# Designing a minibinder for a DUF7662 domain

The target was a DUF7662 domain-containing protein from Caulobacterales.

Target sequence: MSKYDPLSGHLRRQRQDELELTFVEIERILGAMLPKSAALPQWWSNVTDPKTTHVQRKAWRDAGYDAFLLTGKDRVRFRRTVSSRPLSLKL

Starting binder sequence: DEFEEAFQEAFSNFMKLLKAFEANGGSSKREFRNLEKAFKELEKAFKRYIAAQAKAGKGAKSRYVLRFAALFDYAKRRFEKAREAFERNRRRQ

Predicted complex (target, then binder):
């Protein structure tokens, strides 16, 4: 059970291939404030290195999304990964 | 910043107690009293944070300050709904 599980659940319920959430919207979903490091792009990295302990990345990765920080806007774009979409030409 | 950390802790604690109160049916007097205390601590932490920002010359226009204000407003609305539910449940008992 991760503190980020509510974000994963929210994303799993989305039908959109791409959506944006503000930090406040994410914090409402989580019931907790994001850490200061969430303002840095590396916090939202989509790296799936099994040696990493960045549990927040599992929240959107397990829901089938990549995250992209809109630097300076307190806003994150989530884009469904190619592997979580119908079989088609992968980009 | 000690004021930011105090707000963060109070917000998380309030939300934890709110979720438990709602999951347990929203009628426990003891849980509601604890929720009310947590909200008062959150309000105190928010007011202290805002006062510290005003001293530093940062007004309500700062994007970061507005984020704290938005979360406090959210917590306030959630608390008001919890109180309404609690009062409704108490009248039915």
């Amino acid at each position: 059970m991760s503190k980020y599980d509510p974000l994963s659940g929210h994303l799993r319920r989305q039908r959109q291939d791409e959506l944006e959430l503000t930090f406040v919207e994410i914090e409402r979903i989580l019931g907790a404030m994001l850490p200061k490091s969430a303002a840095l792009p590396q916090w939202w990295s989509n790296v799936t290195d099994p040696k990493t302990t960045h549990v927040q990345r599992k929240a959107w990765r397990d829901a089938g999304y990549d995250a992209f920080l809109l630097t300076g806007k307190d806003r994150v774009r989530f884009r469904r990964t190619v592997s979580s979409r119908p079989l088609s030409l992968k980009l | 910043d000690e004021f930011e950390e105090a707000f963060q802790e109070a917000f998380s604690n309030f939300m934890k107690l709110l979720k438990a109160f709602e999951a347990n049916g929203g009628s426990s007097k003891r849980e509601f009293r604890n929720l009310e205390k947590a909200f008062k601590e959150l309000e105190k932490a928010f007011k202290r944070y805002i006062a510290a920002q005003a001293k530093a010359g940062k007004g309500a226009k700062s994007r970061y300050v507005l984020r704290f204000a938005a979360l406090f407003d959210y917590a306030k609305r959630r608390f008001e709904k919890a109180r309404e539910a609690f009062e409704r449940n108490r009248r039915r008992q």

All structures and outcomes described here were computed, and none was measured in an experiment.

## The target-facing side of helix 3

Trial 1 made three mutations in the binder's helix 3: arginine 63 to glycine, arginine 67 to glutamine and tyrosine 74 to phenylalanine. Predicted binding was far weaker than for the starting design, which remained the current lead. Arg63 had hydrogen-bonded to the backbone of target Gly72 and rested against Asp74 in the same loop. Arg67 had lain across Phe23 and Val24 of a target helix and formed a salt bridge with Glu27, while Tyr74 had touched target Arg28. The variant could not be placed reliably on the target, and the loss could not be assigned to any one mutation.

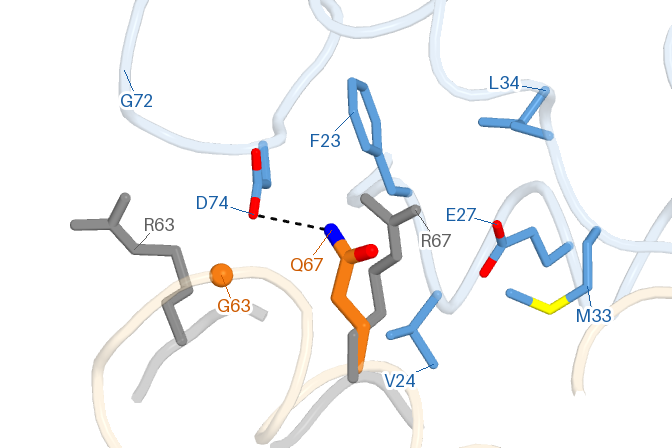
Arginine 63 to glycine and arginine 67 to glutamine near target Phe23, Val24, Glu27, Gly72 and Asp74, with old side chains gray, new ones orange and target residues blue. Only one of the repeated predictions is pictured each time, with dashes for its possible hydrogen bonds; the description keeps to bonds found in a majority of the models.

In trial 2, binder phenylalanine 68 to tyrosine was predicted to destabilize the complex and was dropped. Both rings lay against Met33, in a target loop. The added hydroxyl may have been poorly suited to this nonpolar contact, although the contacts themselves showed no difference.

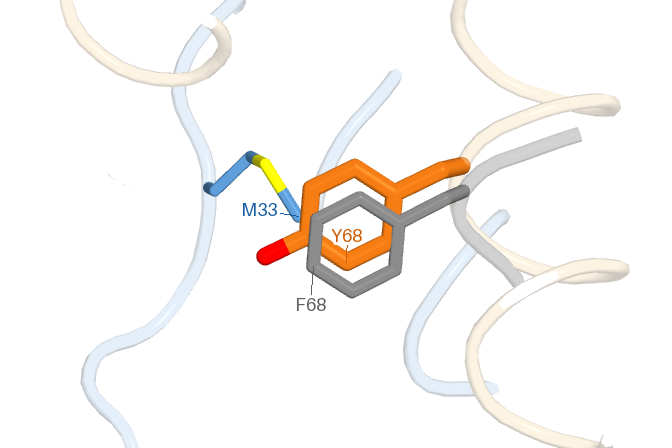
Phenylalanine 68 to tyrosine beside target Met33.

Trial 3 changed binder tyrosine 64 to methionine, and predicted binding was again weaker than for the current lead. The tyrosine had only grazed target Lys36, and the methionine found no lasting partner. So marginal a contact did not readily explain the decline.

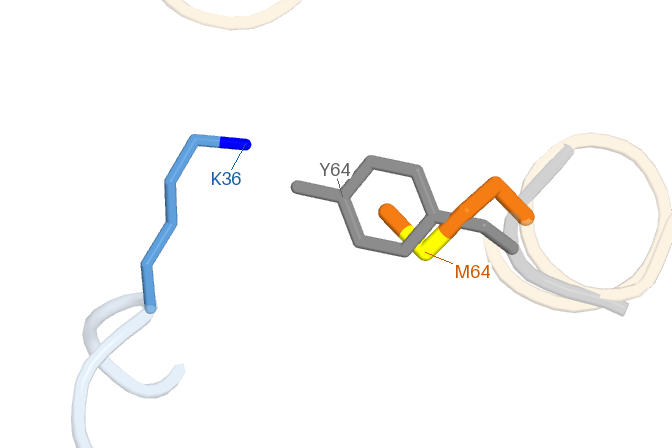
Tyrosine 64 to methionine near target Lys36.

Trial 4, binder arginine 67 to valine, was predicted to destabilize the complex greatly. No dependable binding arrangement emerged. Arginine offers both a hydrocarbon stem, which had covered target Phe23 and Val24, and a positive tip, which had paired with Glu27. Short, uncharged valine presumably could not do both jobs.

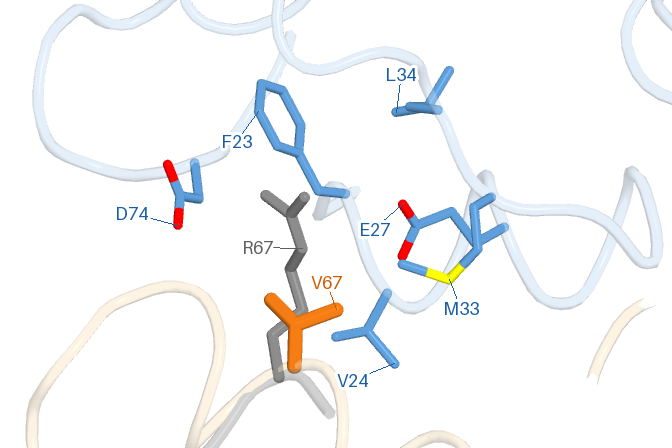
Arginine 67 to valine near target Phe23, Val24 and Glu27.

With binder arginine 67 to leucine in trial 5, predicted binding was also far weaker. The binder's placement was again uncertain, even though leucine offers more nonpolar surface than valine. This suggested that the site needed arginine's charge, its reach or both. The starting design was still the current lead.

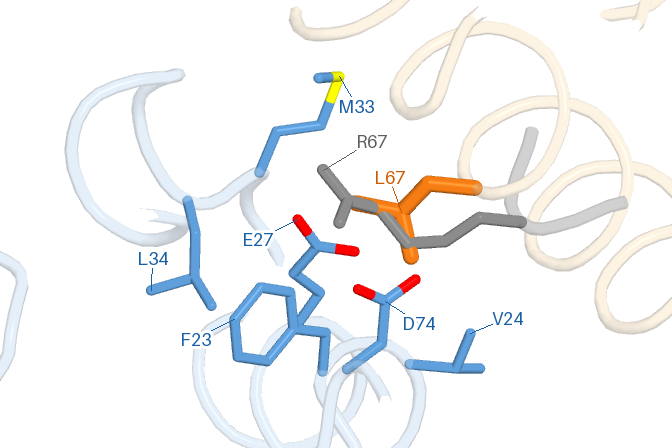
Arginine 67 to leucine near target Phe23, Val24 and Glu27.

## The target's Gly31 to Met33 loop and its surroundings

Trial 6 changed glutamine 8 to alanine in the binder's helix 1. Predicted binding was stronger, and this variant became the current lead. Both residues touched target Met33. A methyl group was apparently enough, perhaps because it avoided holding a flexible, polar side chain against the methionine. Alanine also favors helix formation.

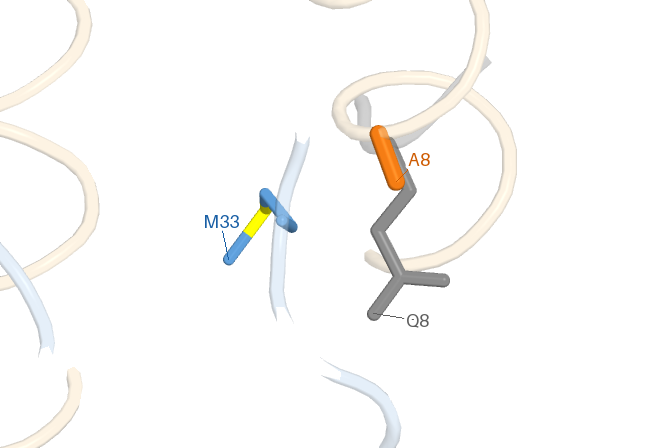
Glutamine 8 to alanine beside target Met33.

In trial 7, binder tyrosine 74 to phenylalanine left predicted binding essentially unchanged and was not kept. Either ring rested against target Arg28, so the hydroxyl seemed dispensable. By inference, the loss in trial 1 had come mainly from replacing one or both arginines.

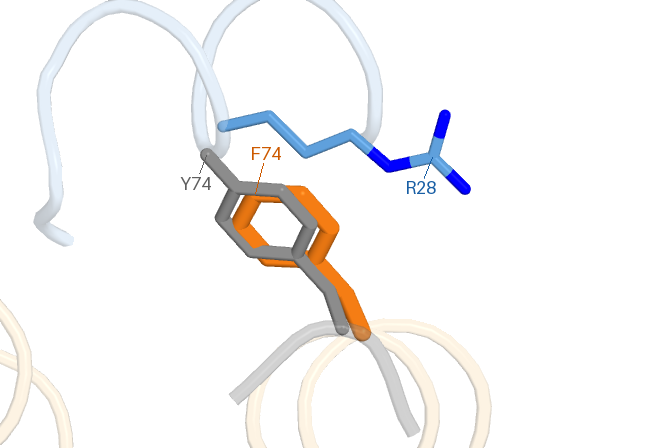
Tyrosine 74 to phenylalanine beside target Arg28.

Trial 8 combined binder phenylalanine 11 to asparagine, arginine 63 to lysine and tyrosine 64 to glutamate. Together they were predicted to destabilize the complex severely. In the current lead, Phe11 covered target Gly31 and Ala32, Tyr64 brushed Lys36, and Arg63 now formed a salt bridge with Asp74 alongside its hydrogen bond to Gly72. The discarded variant had no trustworthy position on the target. It had lost aromatic surface, exchanged arginine's broad guanidinium group for an amine and gained a negative charge, any of which could have mattered.

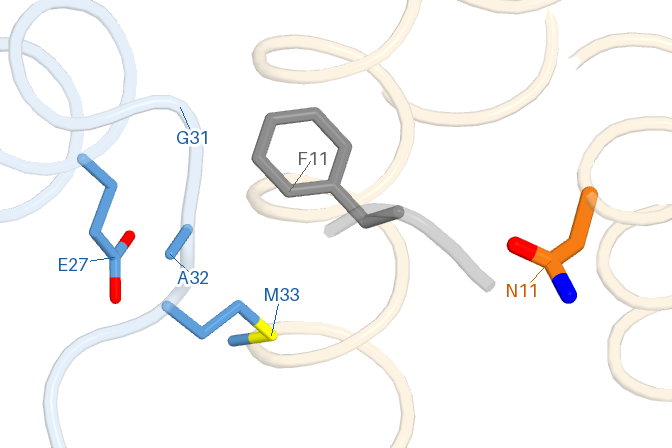
Phenylalanine 11 to asparagine, with the variant overlaid on the earlier design's pose, near target Glu27, Gly31, Ala32 and Met33.

Binder phenylalanine 11 to tyrosine, in trial 9, was predicted to stabilize the complex and joined Ala8 in the current lead. The ring still covered target Gly31 and Ala32, small residues that let a flat side chain approach the backbone. The tyrosine also hydrogen-bonded to the backbone of target Glu27. The gain probably came from adding a polar contact without giving up the packing.

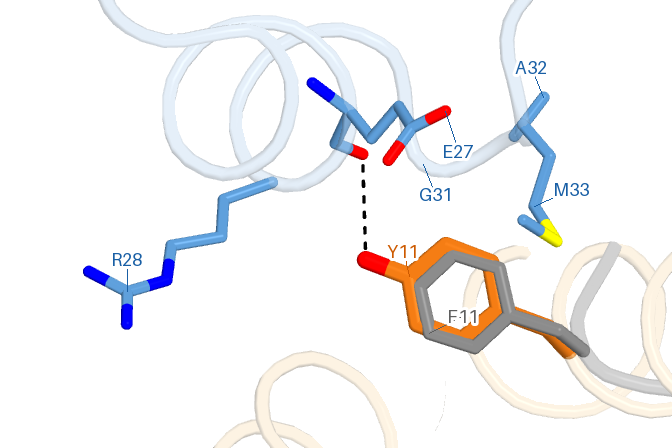
Phenylalanine 11 to tyrosine near target Glu27, Gly31 and Ala32.

Trial 10 changed binder tyrosine 64 to isoleucine, valine 65 to histidine and phenylalanine 68 to isoleucine. Predicted binding was stronger, and all three entered the current lead. Ile68 took over the contact with target Met33, and Ile64 brushed Met33 where the tyrosine had brushed Lys36. Position 65 had no persistent target contact before or after.

Elsewhere on the binder, Lys19 gained a hydrogen bond to the backbone of target Leu30, Arg63 settled against Gly72, and Arg67 added a salt bridge with Asp74. Replacing the rings with smaller, branched side chains may have let the binder seat differently, but no single mutation could be credited.

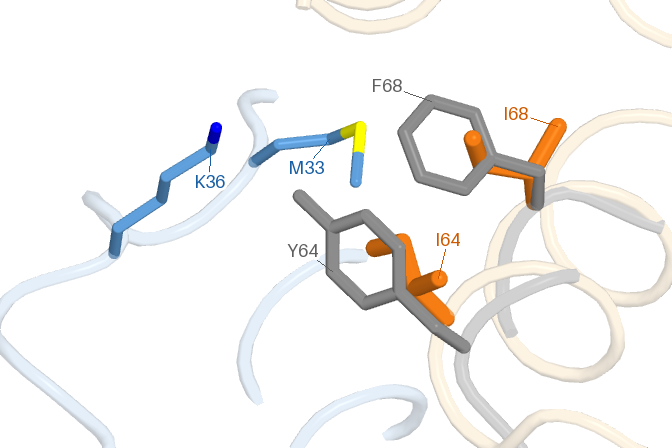
Tyrosine 64 to isoleucine and phenylalanine 68 to isoleucine near target Met33 and Lys36.

## The target's Gly72 and Asp74 loop

Trial 11 introduced binder alanine 8 to serine, arginine 63 to leucine and arginine 67 to leucine. Predicted binding was much weaker, so the set was dropped. The variant could not be positioned with confidence. Serine put a polar group where alanine had met target Met33, and the leucines could not replace the arginines' salt bridges with target Asp74 and Glu27. Given trial 5, the mutation at 67 might have been enough by itself.

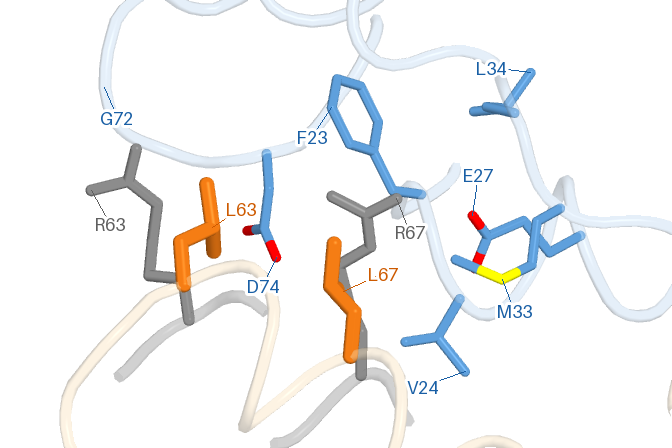
Arginine 63 to leucine and arginine 67 to leucine near target Phe23, Val24, Glu27, Gly72 and Asp74.

In trial 12, binder phenylalanine 7 to isoleucine, serine 12 to asparagine and arginine 63 to histidine were jointly predicted to destabilize the complex sharply, and were discarded. Phe7 had lain against target Met33, and Ser12 had skimmed the loop from Gly31 to Met33. Histidine, shorter than arginine and mostly neutral, was an unlikely substitute at target Gly72 and Asp74. With no reliable model of the complex, the three effects could not be separated.

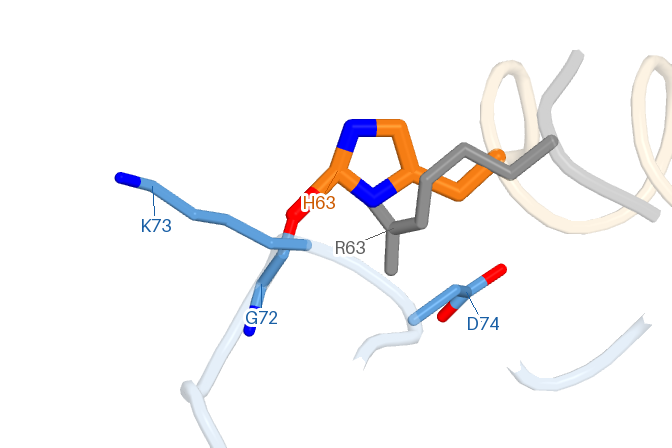
Arginine 63 to histidine near target Gly72, Lys73 and Asp74.

## Around the target's Glu27 and Arg28

Trial 13 changed leucine 71 to phenylalanine in the binder's helix 3, and predicted binding was far weaker than for the current lead. The ring touched target Glu27 and Met33, just as leucine had. The losses appeared on binder helix 1: Ala8 left Met33, and Tyr11 and Lys19 lost their hydrogen bonds to the target backbone. The bulkier side chain may have wedged the surfaces apart, showing how a mutation can keep its own contacts while disturbing others.

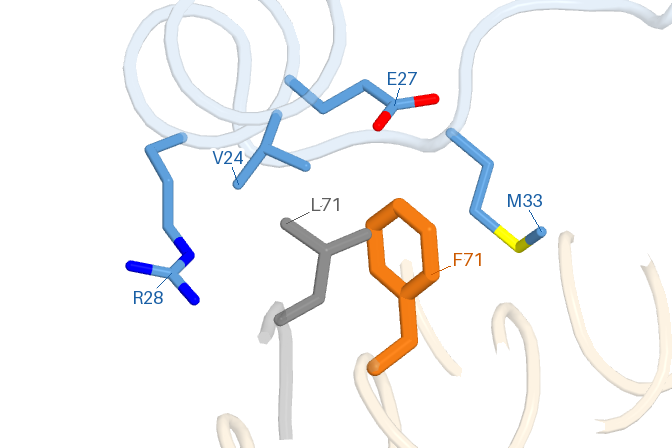
Leucine 71 to phenylalanine near target Glu27 and Met33.

Trial 14 returned to binder tyrosine 74 to phenylalanine, now in the current lead from trial 10. Predicted binding hardly moved, and tyrosine was retained. The ring still met target Arg28. Binder Arg77 no longer sat close to that like charge, but any relief of repulsion brought no evident benefit.

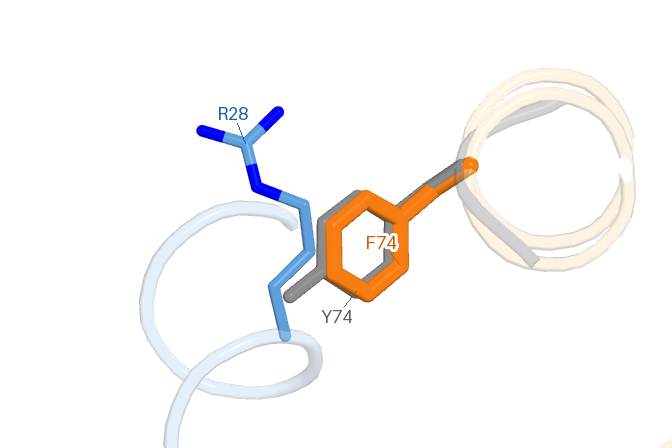
Tyrosine 74 to phenylalanine against target Arg28.

## From the target's Leu30 to Lys36

In trial 15, lysine 19 to phenylalanine in binder helix 1 had no appreciable effect on predicted binding and was not adopted. The hydrogen bond to the backbone of target Leu30 gave way to ring packing against Gly31. Either the two interactions were of similar value or neither contributed much.

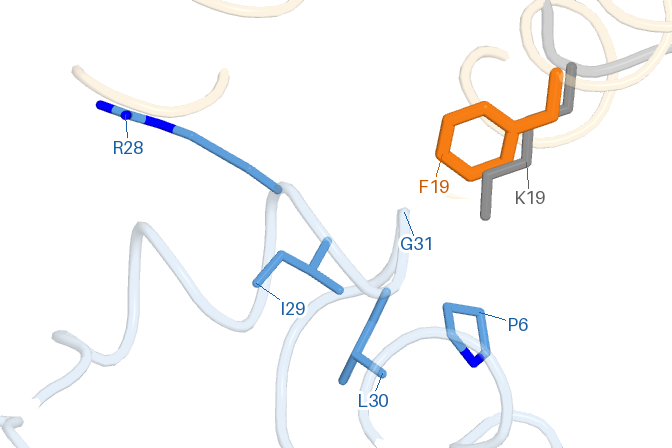
Lysine 19 to phenylalanine near target Leu30 and Gly31.

Trial 16, binder tyrosine 11 to asparagine, made predicted binding far weaker and was dropped. Asparagine only skimmed target Gly31, Ala32 and Met33, and the hydrogen bond to the Glu27 backbone was gone. Polarity alone was evidently insufficient: the ring probably supplied both the packing surface and the reach. This loss of an aromatic side chain could also have contributed in trial 8.

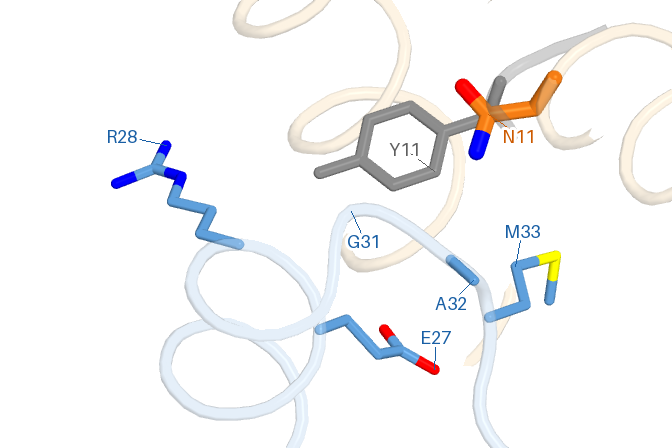
Tyrosine 11 to asparagine near target Glu27, Gly31, Ala32 and Met33.

Trial 17 combined binder arginine 63 to lysine, isoleucine 68 to alanine and leucine 71 to proline. A large destabilization of the complex was predicted, and none was kept. Lys63 did not maintain the contacts with target Gly72 and Asp74, Ala68 no longer reached Met33, and Pro71 touched Met33 but lost Glu27. Proline may also have distorted helix 3, since it lacks the amide hydrogen used in helical hydrogen bonding.

The rest of the interface rearranged. Binder Tyr11 and Lys19 lost their backbone hydrogen bonds, and Arg67 left target Phe23. Both Tyr11 and Arg67 picked up Met33, and Arg67 hydrogen-bonded to the backbone of target Leu34, but these new contacts did not compensate.

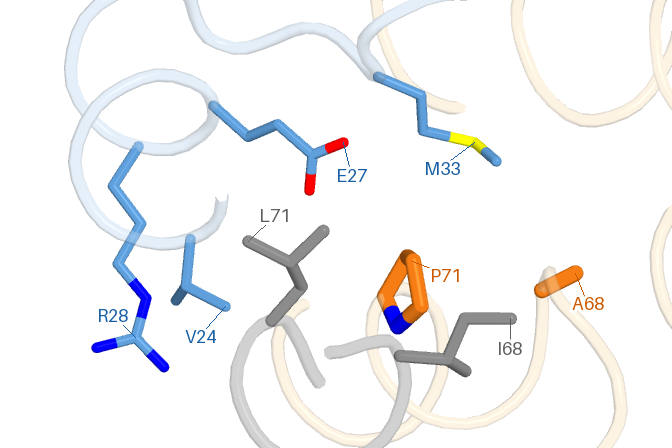
Isoleucine 68 to alanine and leucine 71 to proline near target Glu27 and Met33.

In trial 18, glutamate 4 to aspartate in binder helix 1 left predicted binding about the same, and the current lead stood. The shorter acid lost the salt bridge with target Lys36 and made no other lasting contact. That ion pair therefore seemed to contribute little, as is common when water competes for the charges.

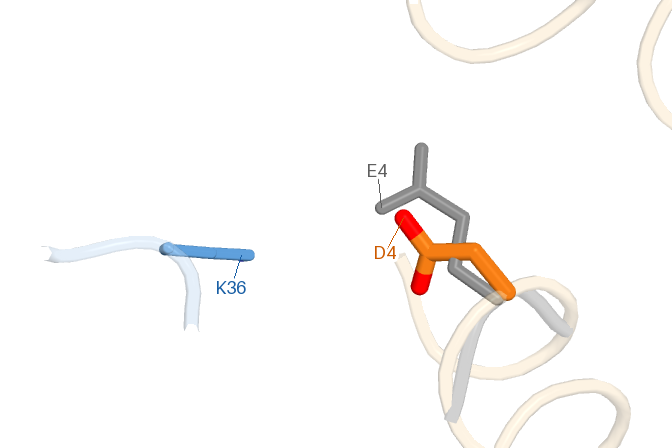
Glutamate 4 to aspartate near target Lys36.

## The interface as a whole

The best design was the one from trial 10, carrying glutamine 8 to alanine, phenylalanine 11 to tyrosine, tyrosine 64 to isoleucine, valine 65 to histidine and phenylalanine 68 to isoleucine. Its interface was modelled confidently, and its predicted binding was far stronger than that of the starting design.

Final binder sequence: DEFEEAFAEAYSNFMKLLKAFEANGGSSKREFRNLEKAFKELEKAFKRYIAAQAKAGKGAKSRIHLRIAALFDYAKRRFEKAREAFERNRRRQ

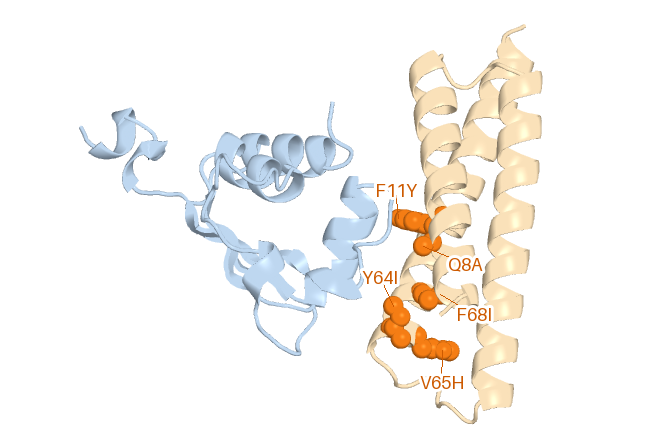
The final complex, with the target pale blue, the binder pale orange and side chains that differ from the start shown as orange spheres.

The predictions favored a long, positive side chain at binder position 67, where arginine covered target Phe23 and Val24 and paired with Glu27 and Asp74. They also supported arginine at 63, facing target Gly72 and Asp74, although it was only ever replaced alongside other mutations. At binder position 11 they favored an aromatic ring over target Gly31 and Ala32, preferably tyrosine with its hydrogen bond to the Glu27 backbone.

Around target Met33, the predictions favored nonpolar side chains of fitting size: binder Ala8, Leu71 and, as part of a joint change, Ile68, with Phe7 completing the patch. Binder positions 4, 19 and 74 tolerated the substitutions tried. The changes to avoid, by these predictions, were short uncharged residues at 67, loss of the ring at 11, extra bulk at 71, tyrosine at 68 and methionine at 64.